Side-chain substitutions in a minibinder against a PadR-family regulator

The binder covers a surface of the PadR N-terminal domain-containing transcription regulator from Lactobacillales that combines tyrosine- and glycine-bearing helices, two basic strand positions and a proline-containing loop. All structures and binding outcomes described here are computed, not measured.

Target sequence: MKETQMLKGLLEGCVLALIQQGAGEIYGYELVQRLKASGFTTIVGGTIYPLLQKLEKNQLIKGEMRKSPEGPDRKYFTLTTLGEQSLADFQRQWREMEGKVNRLLGGNEA

Starting binder sequence: MLTFDELAKLYMDAYRRYQAAEGKDPAEARRLVDEMVRILLEMAARLDSAERFERLQDAIENLYEIDEDLAEKVEDAAEDFEEALANQ

Predicted complex (target, then binder):
Amino acid sequence: MKETQMLKGLLEGCVLALIQQGAGEIYGYELVQRLKASGFTTIVGGTIYPLLQKLEKNQLIKGEMRKSPEGPDRKYFTLTTLGEQSLADFQRQWREMEGKVNRLLGGNEA
Amino acid sequence: MLTFDELAKLYMDAYRRYQAAEGKDPAEARRLVDEMVRILLEMAARLDSAERFERLQDAIENLYEIDEDLAEKVEDAAEDFEEALANQ
């Protein structure tokens, strides 16, 4: 099983977390860069940009275009109230799932 | 031969005209998308810094909302430069 296939179920939560951490100052390519810096080195814009569109369409995030006088416009993202709730749910579910999986995989309790 | 910055201005002009034509003039909107892609491919060929690469990525993100296949084409054209940046 490839890492990217395992990541698909988690990617939305990771993106929501990065957007929350960005505090209104994070944009699409910066998300790609932060995911790569976290070790997901095969992530490209073609994976992330459509995901951002889905999250915006589902009203979990809000995008704001900021114009550049001499370059392409840049879209910055924030979480909506629904997005904050979705992230909190994801964080709780992940902690519970991590515990269950670790017990079955023989991980040592710390 | 136009510079990256001159091409970026041409791209933004084409993008603004595309926004005005979208939903009103399908033939003009299609022509403008083709023009935008041609300009973005020329910008990709002139990449020489991380800042310009990031500016191109902003345009690619916008293009994904318009035509995913064309956006992938532009993204692929910039891939060699992205790999060179990562290895520095």
């Amino acid at each position: 099983m490839k890492e990217t296939q395992m990541l698909k179920g988690l990617l939305e939560g990771c993106v929501l977390a990065l957007i929350q951490q960005g505090a209104g100052e994070i944009y699409g390519y910066e998300l790609v860069q932060r995911l790569k810096a976290s070790g997901f080195t095969t992530i490209v814009g073609g994976t992330i940009y459509p995901l951002l569109q889905k999250l915006e369409k589902n009203q979990l995030i809000k995008g704001e275009m900021r114009k550049s006088p001499e370059g392409p416009d840049r879209k910055y993202f924030t979480l909506t109230t629904l997005g904050e709730q979705s992230l909190a749910d994801f964080q709780r579910q992940w902690r519970e799932m991590e515990g269950k999986v670790n017990r079955l995989l023989g991980g040592n309790e710390a | 031969m136009l510079t990256f910055d001159e091409l970026a201005k041409l791209y933004m002009d084409a993008y603004r005209r595309y926004q005005a034509a979208e939903g009103k003039d399908p033939a003009e909107a299609r022509r403008l998308v083709d023009e935008m892609v041609r300009i973005l491919l020329e910008m990709a060929a002139r990449l020489d810094s991380a800042e310009r690469f990031e500016r191109l990525q902003d345009a690619i993100e916008n293009l994904y909302e318009i035509d995913e296949d064309l956006a992938e084409k532009v993204e692929d054209a910039a891939e060699d430069f992205e790999e060179a940046l990562a290895n520095q």

The binder's third helix lies across target Tyr29, Tyr49 and Arg74, its first meets the loop at Gly71 and Pro72, and its fourth reaches Gly45 and Gly46. Each round alters the parent sequence, meaning the best binder so far.

(1) Changing arginine 16 to lysine and tyrosine 64 to glutamate gives a large predicted loss. In the parent, first-helix Arg16 pairs with target Asp73, and third-helix Tyr64 rests against target Gly46, Tyr49 and Pro50. The variant cannot be placed reliably. A carboxylate plausibly suits that nonpolar patch poorly, although neither substitution is isolated.

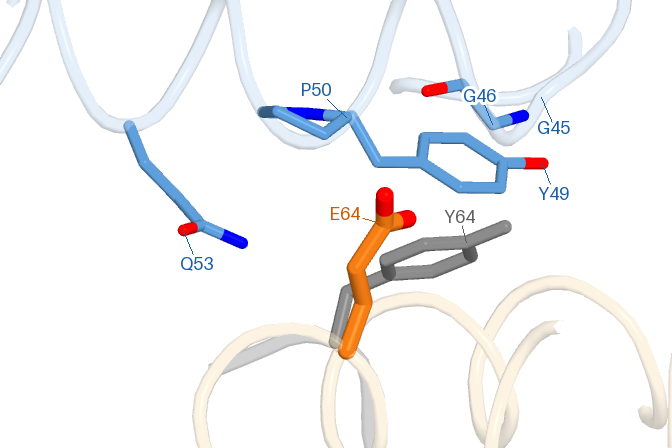
Tyrosine 64 to glutamate, overlaid on the parent pose near target Gly46, Tyr49 and Pro50, with the old side chain gray, the new orange and target residues blue. Only one of the repeated predictions is pictured each time, with dashes for its possible hydrogen bonds; the description keeps to bonds found in a majority of the models.

(2) A variant taking arginine 16 to tryptophan and glutamine 57 to isoleucine scores below the parent. Trp16 trades the Asp73 salt bridge for contact with target Met65. Third-helix Ile57 touches target Tyr29 and Tyr49 but lacks glutamine's hydrogen bond to Tyr49. Neighboring contacts also rearrange, leaving the cause unresolved.

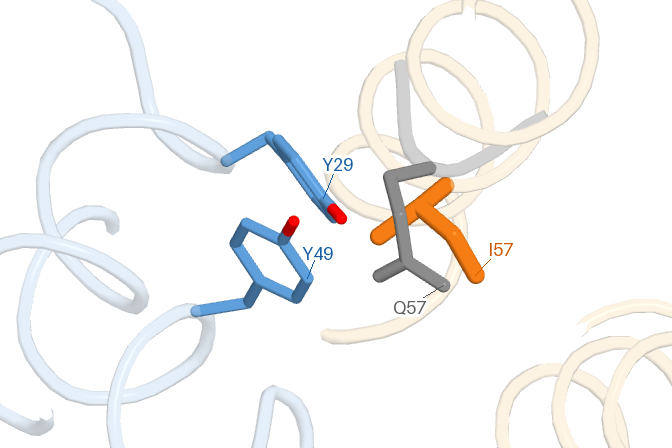
Glutamine 57 to isoleucine beside target Tyr29 and Tyr49.

(3) Substituting asparagine 62 to glutamine is predicted to be beneficial. This third-helix residue grazes target Met65 and Asp73, and the longer amide also brushes Pro72. Such light contact hardly explains the gain, but the variant becomes the parent sequence.

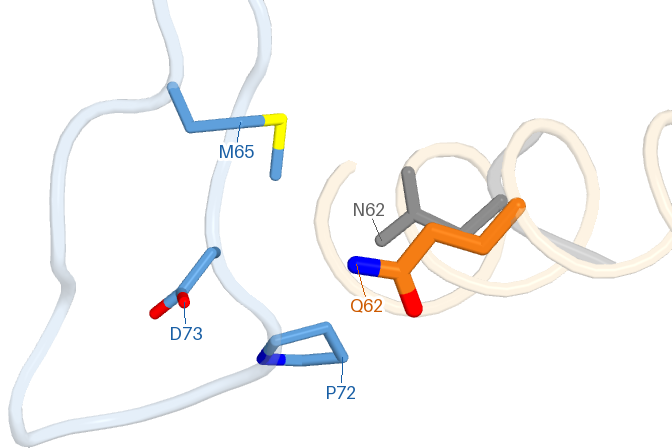
Asparagine 62 to glutamine near target Met65, Pro72 and Asp73.

(4) With arginine 55 changed to phenylalanine, predicted affinity is much lower. In the current parent, third-helix Arg55 hydrogen-bonds to target Ser68, despite lying near the similarly charged Arg74. Phenylalanine cannot make that bond, and no dependable binding mode emerges.

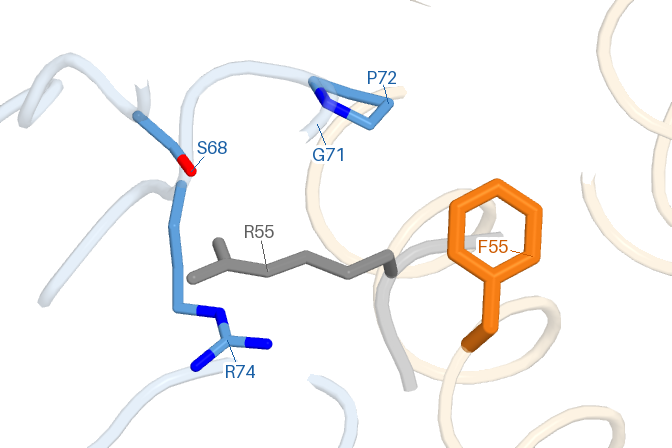
Arginine 55 to phenylalanine, overlaid on the parent pose near target Ser68 and Arg74.

(5) Changing arginine 55 to tyrosine is predicted to be deleterious. The ring settles against target Gly71 and Pro72, while the Ser68 bond disappears and binder Tyr11 leaves Pro72. The loss is smaller than with phenylalanine, perhaps because the hydroxyl retains some polarity.

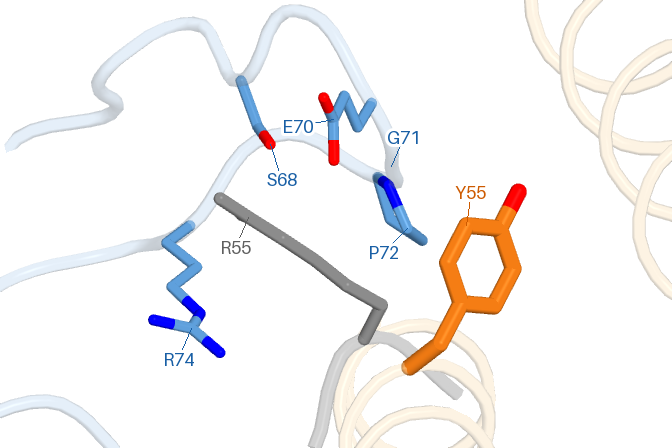
Arginine 55 to tyrosine beside target Ser68, Gly71 and Pro72.

(6) Together, glutamine 62 to arginine and glutamate 75 to leucine score far below the parent. Gln62 has only glancing contacts, whereas fourth-helix Glu75 hydrogen-bonds to the backbone of target Gly45 and Gly46. Leucine cannot accept these bonds, which may explain the uncertain placement, though Arg62 could contribute.

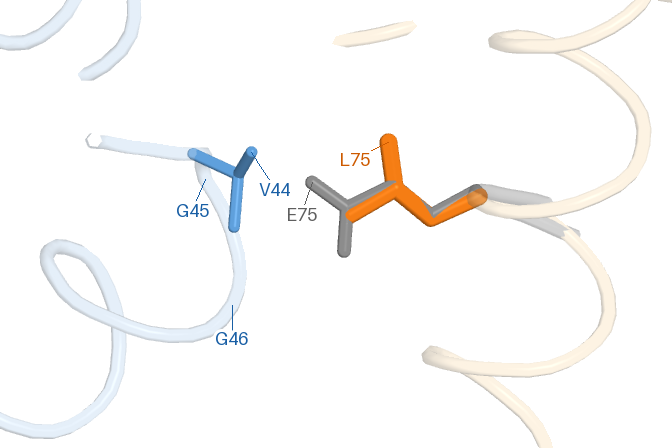
Glutamate 75 to leucine, overlaid on the parent pose near target Gly45 and Gly46.

(7) Changing methionine 12 to leucine is predicted to be neutral. First-helix Met12 lies against target Gly71 and Pro72, while leucine makes no persistent contact, suggesting that this packing contributes little. The parent keeps methionine.

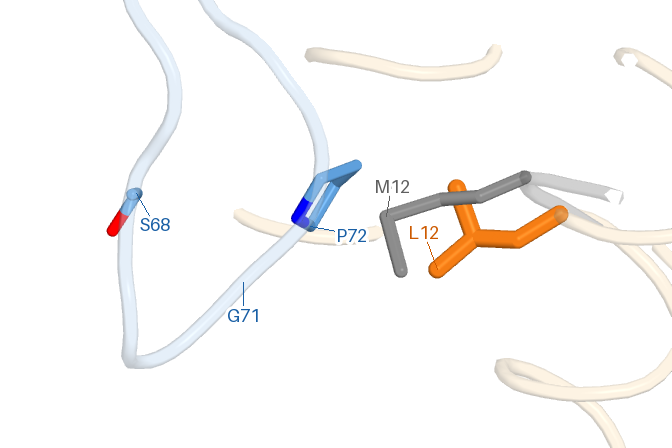
Methionine 12 to leucine near target Gly71 and Pro72.

(8) A design combining glutamine 57 to tyrosine with tyrosine 64 to valine is expected to be a much weaker binder. Both parent residues engage target Tyr49, and the variant has no trustworthy placement. Valine probably covers too little of Tyr64's patch, but the added bulk at 57 may also matter.

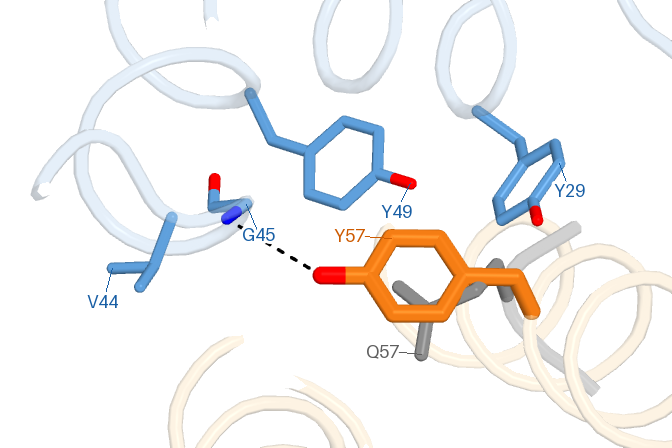
Glutamine 57 to tyrosine near target Tyr29 and Tyr49.

(9) Substituting glutamate 75 to asparagine brings a predicted loss. The backbone hydrogen bonds to target Gly45 and Gly46 give way to faint contact with Gly46. Polarity alone appears insufficient, so glutamate's reach, charge or both probably matter.

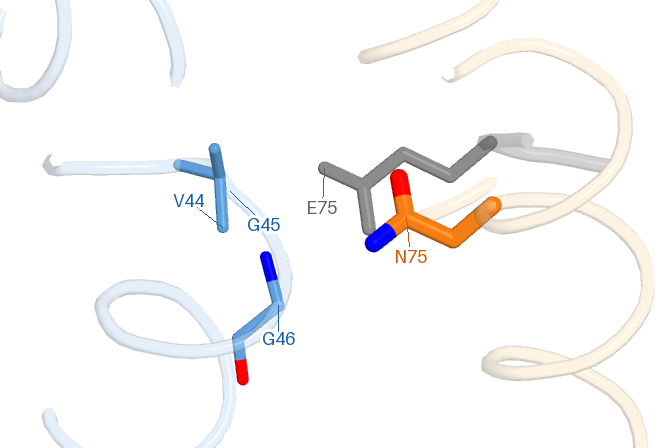
Glutamate 75 to asparagine beside target Gly45 and Gly46.

(10) Changing alanine 8 to leucine produces a predicted gain. First-helix Ala8 only skims target Glu70 and Gly71, whereas leucine reaches the nonpolar ring of Pro72. This hydrophobic contact seems to outweigh binder Tyr11 losing touch with that proline. Leu8 is carried forward.

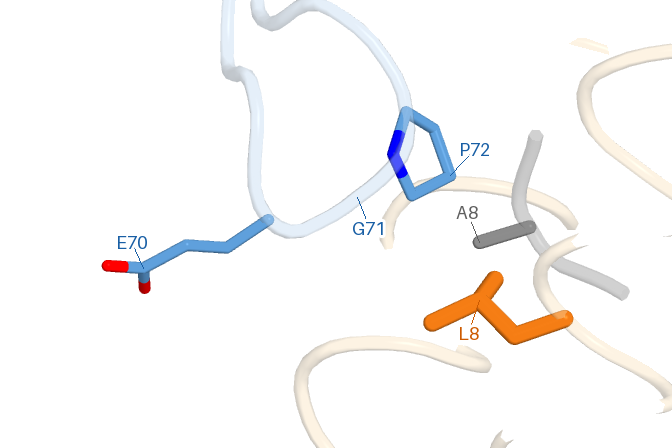
Alanine 8 to leucine beside target Glu70, Gly71 and Pro72.

(11) Taking arginine 16 to tyrosine leaves predicted affinity essentially unchanged. Arg16 no longer holds its initial salt bridge in this parent, and tyrosine likewise finds no lasting partner. The position appears tolerant here, and arginine stays.

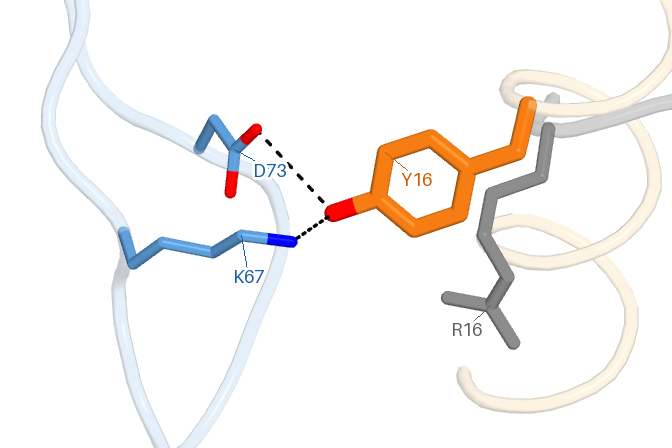
Arginine 16 to tyrosine near target Lys67 and Asp73.

(12) On the Leu8 parent, arginine 55 to phenylalanine gives a large predicted loss. The variant again lacks a credible binding mode. Arg55 now merely sits near target Arg74, without the Ser68 bond, so losing that bond cannot fully explain why the ring is disfavored.

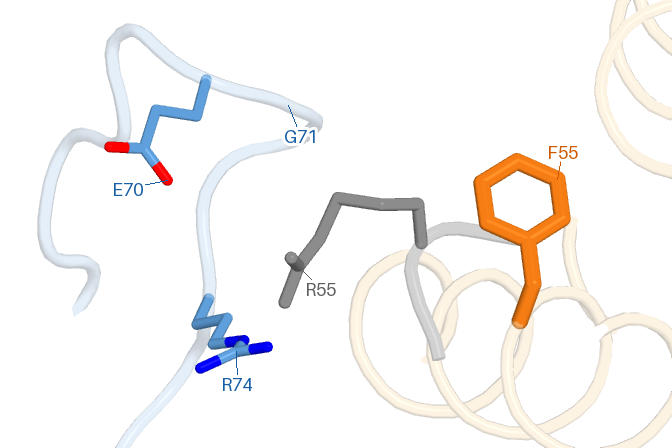
Arginine 55 to phenylalanine, overlaid on the parent pose near target Glu70, Gly71 and Arg74.

(13) Changing threonine 3 to serine and leucine 56 to phenylalanine yields a design that scores above the parent. Neither loop position 3 nor third-helix position 56 consistently touches the target, before or after. An effect on the binder's own fold is possible, but the contacts offer no explanation. Both substitutions are retained, with neither individually credited.

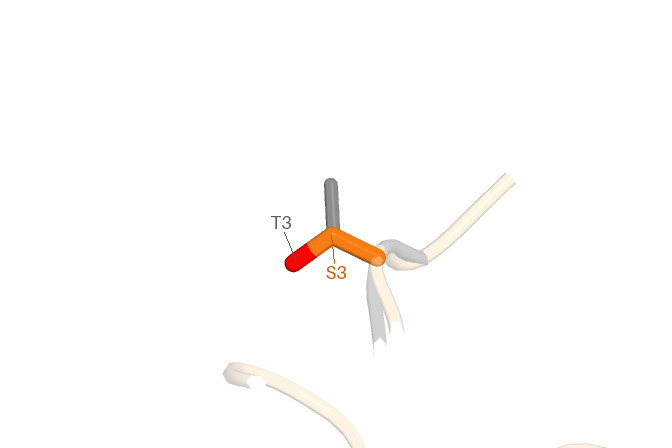
Threonine 3 to serine, with no target residue close enough to draw.

(14) With methionine 12 to asparagine and alanine 59 to methionine, predicted affinity is lower. Asn12 only brushes the loop where Met12 meets target Gly71. Third-helix Met59 presses on Pro72, which alanine scarcely reaches, while binder Asp58 loses that contact. Crowding is conceivable, but the two effects are inseparable.

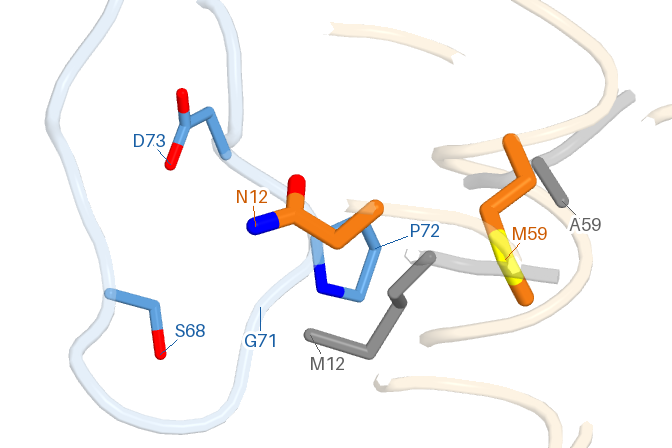
Methionine 12 to asparagine and alanine 59 to methionine around target Gly71 and Pro72.

(15) Substituting leucine 8 to phenylalanine is predicted to be strongly deleterious. The ring keeps contact with target Pro72 and adds Gly71, while binder Glu51 approaches the likewise negative target Glu70. These changes hardly account for so large a loss, though a rigid ring may fit less well than leucine.

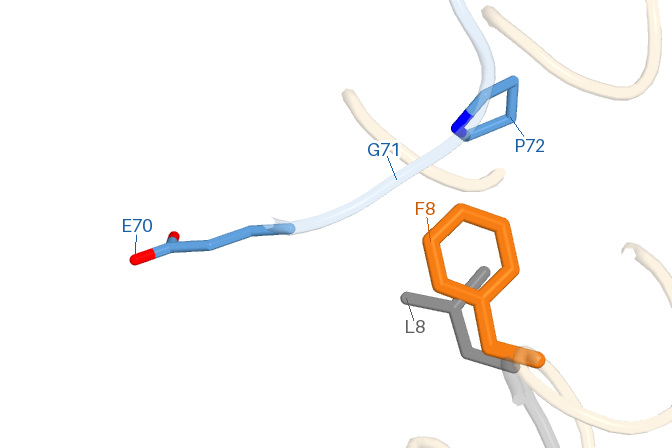
Leucine 8 to phenylalanine beside target Gly71 and Pro72.

(16) Changing glutamate 61 to leucine gives a design that scores far below the parent. Both side chains contact target Tyr49 from the third helix, but binder Glu65 loses its contact with target Gln53. That difference seems too small to explain the result, and the carboxylate may suit this site better than a hydrocarbon.

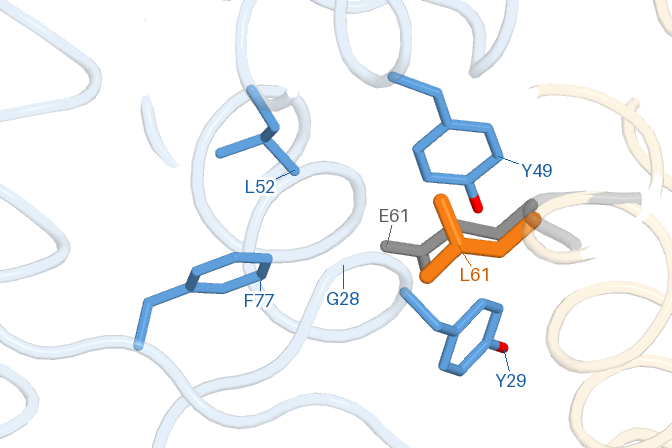
Glutamate 61 to leucine near target Tyr29, Tyr49 and Phe77.

(17) The substitution of glutamine 57 to methionine is predicted to be neutral. Methionine lies against target Tyr29 and Tyr49, and a backbone-mediated hydrogen bond to Tyr49 replaces glutamine's bond. A flexible chain of similar length apparently suffices, but Gln57 is kept.

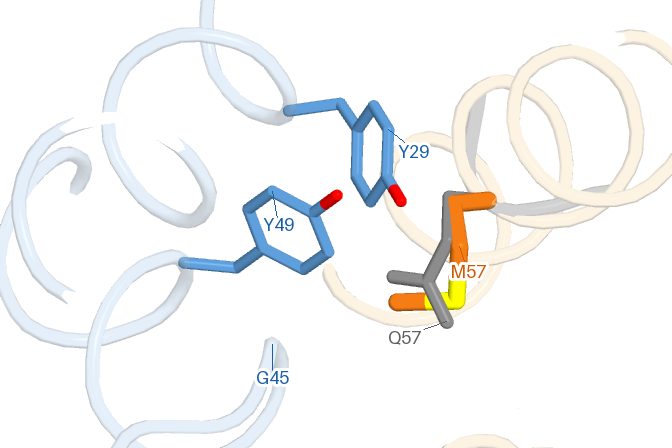
Glutamine 57 to methionine beside target Tyr29 and Tyr49.

(18) Changing aspartate 34 to leucine brings neither a predicted gain nor a loss. Neither side chain at this second-helix position engages the target, consistent with the unchanged result, and aspartate remains.

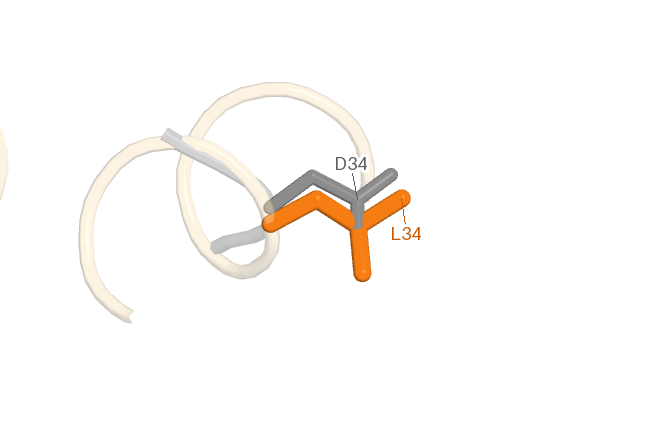
Aspartate 34 to leucine, with no target residue close enough to draw.

The best design is that of round 13, carrying Ser3, Leu8, Phe56 and Gln62. It is expected to be a much stronger binder than the starting sequence, and its interface is modelled with confidence.

Final binder sequence: MLSFDELLKLYMDAYRRYQAAEGKDPAEARRLVDEMVRILLEMAARLDSAERFERFQDAIEQLYEIDEDLAEKVEDAAEDFEEALANQ

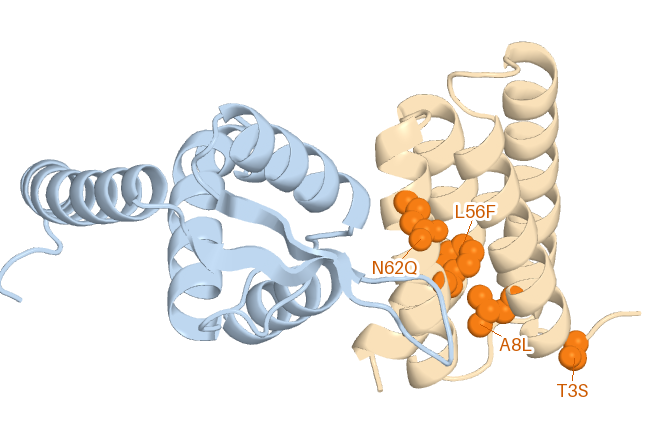
The final complex, with the target pale blue, the binder pale orange and side chains differing from the start as orange spheres.

The predictions favor a binder whose third helix covers the target's tyrosines. Binder Phe53, Glu54 and Gln57 meet Tyr29, while Gln57, Ile60, Glu61 and Tyr64 surround Tyr49. Position 57 accepts glutamine or methionine, and Tyr64 appears worth keeping, although it is never varied alone. Acidic side chains complete the interface: Glu75 binds the target's Gly45 and Gly46 backbone, Glu54 and Asp58 pair with Arg74, Glu65 with Lys75, and Glu82 with Lys36, though these salt bridges go untested.

Near target Pro72, the predictions favor leucine at binder position 8 and glutamine over asparagine at 62. Away from the interface, they favor Ser3 and Phe56 as a pair. They disfavor phenylalanine at 8, phenylalanine or tyrosine in place of Arg55, leucine in place of Glu61, and a shorter, neutral side chain in place of Glu75.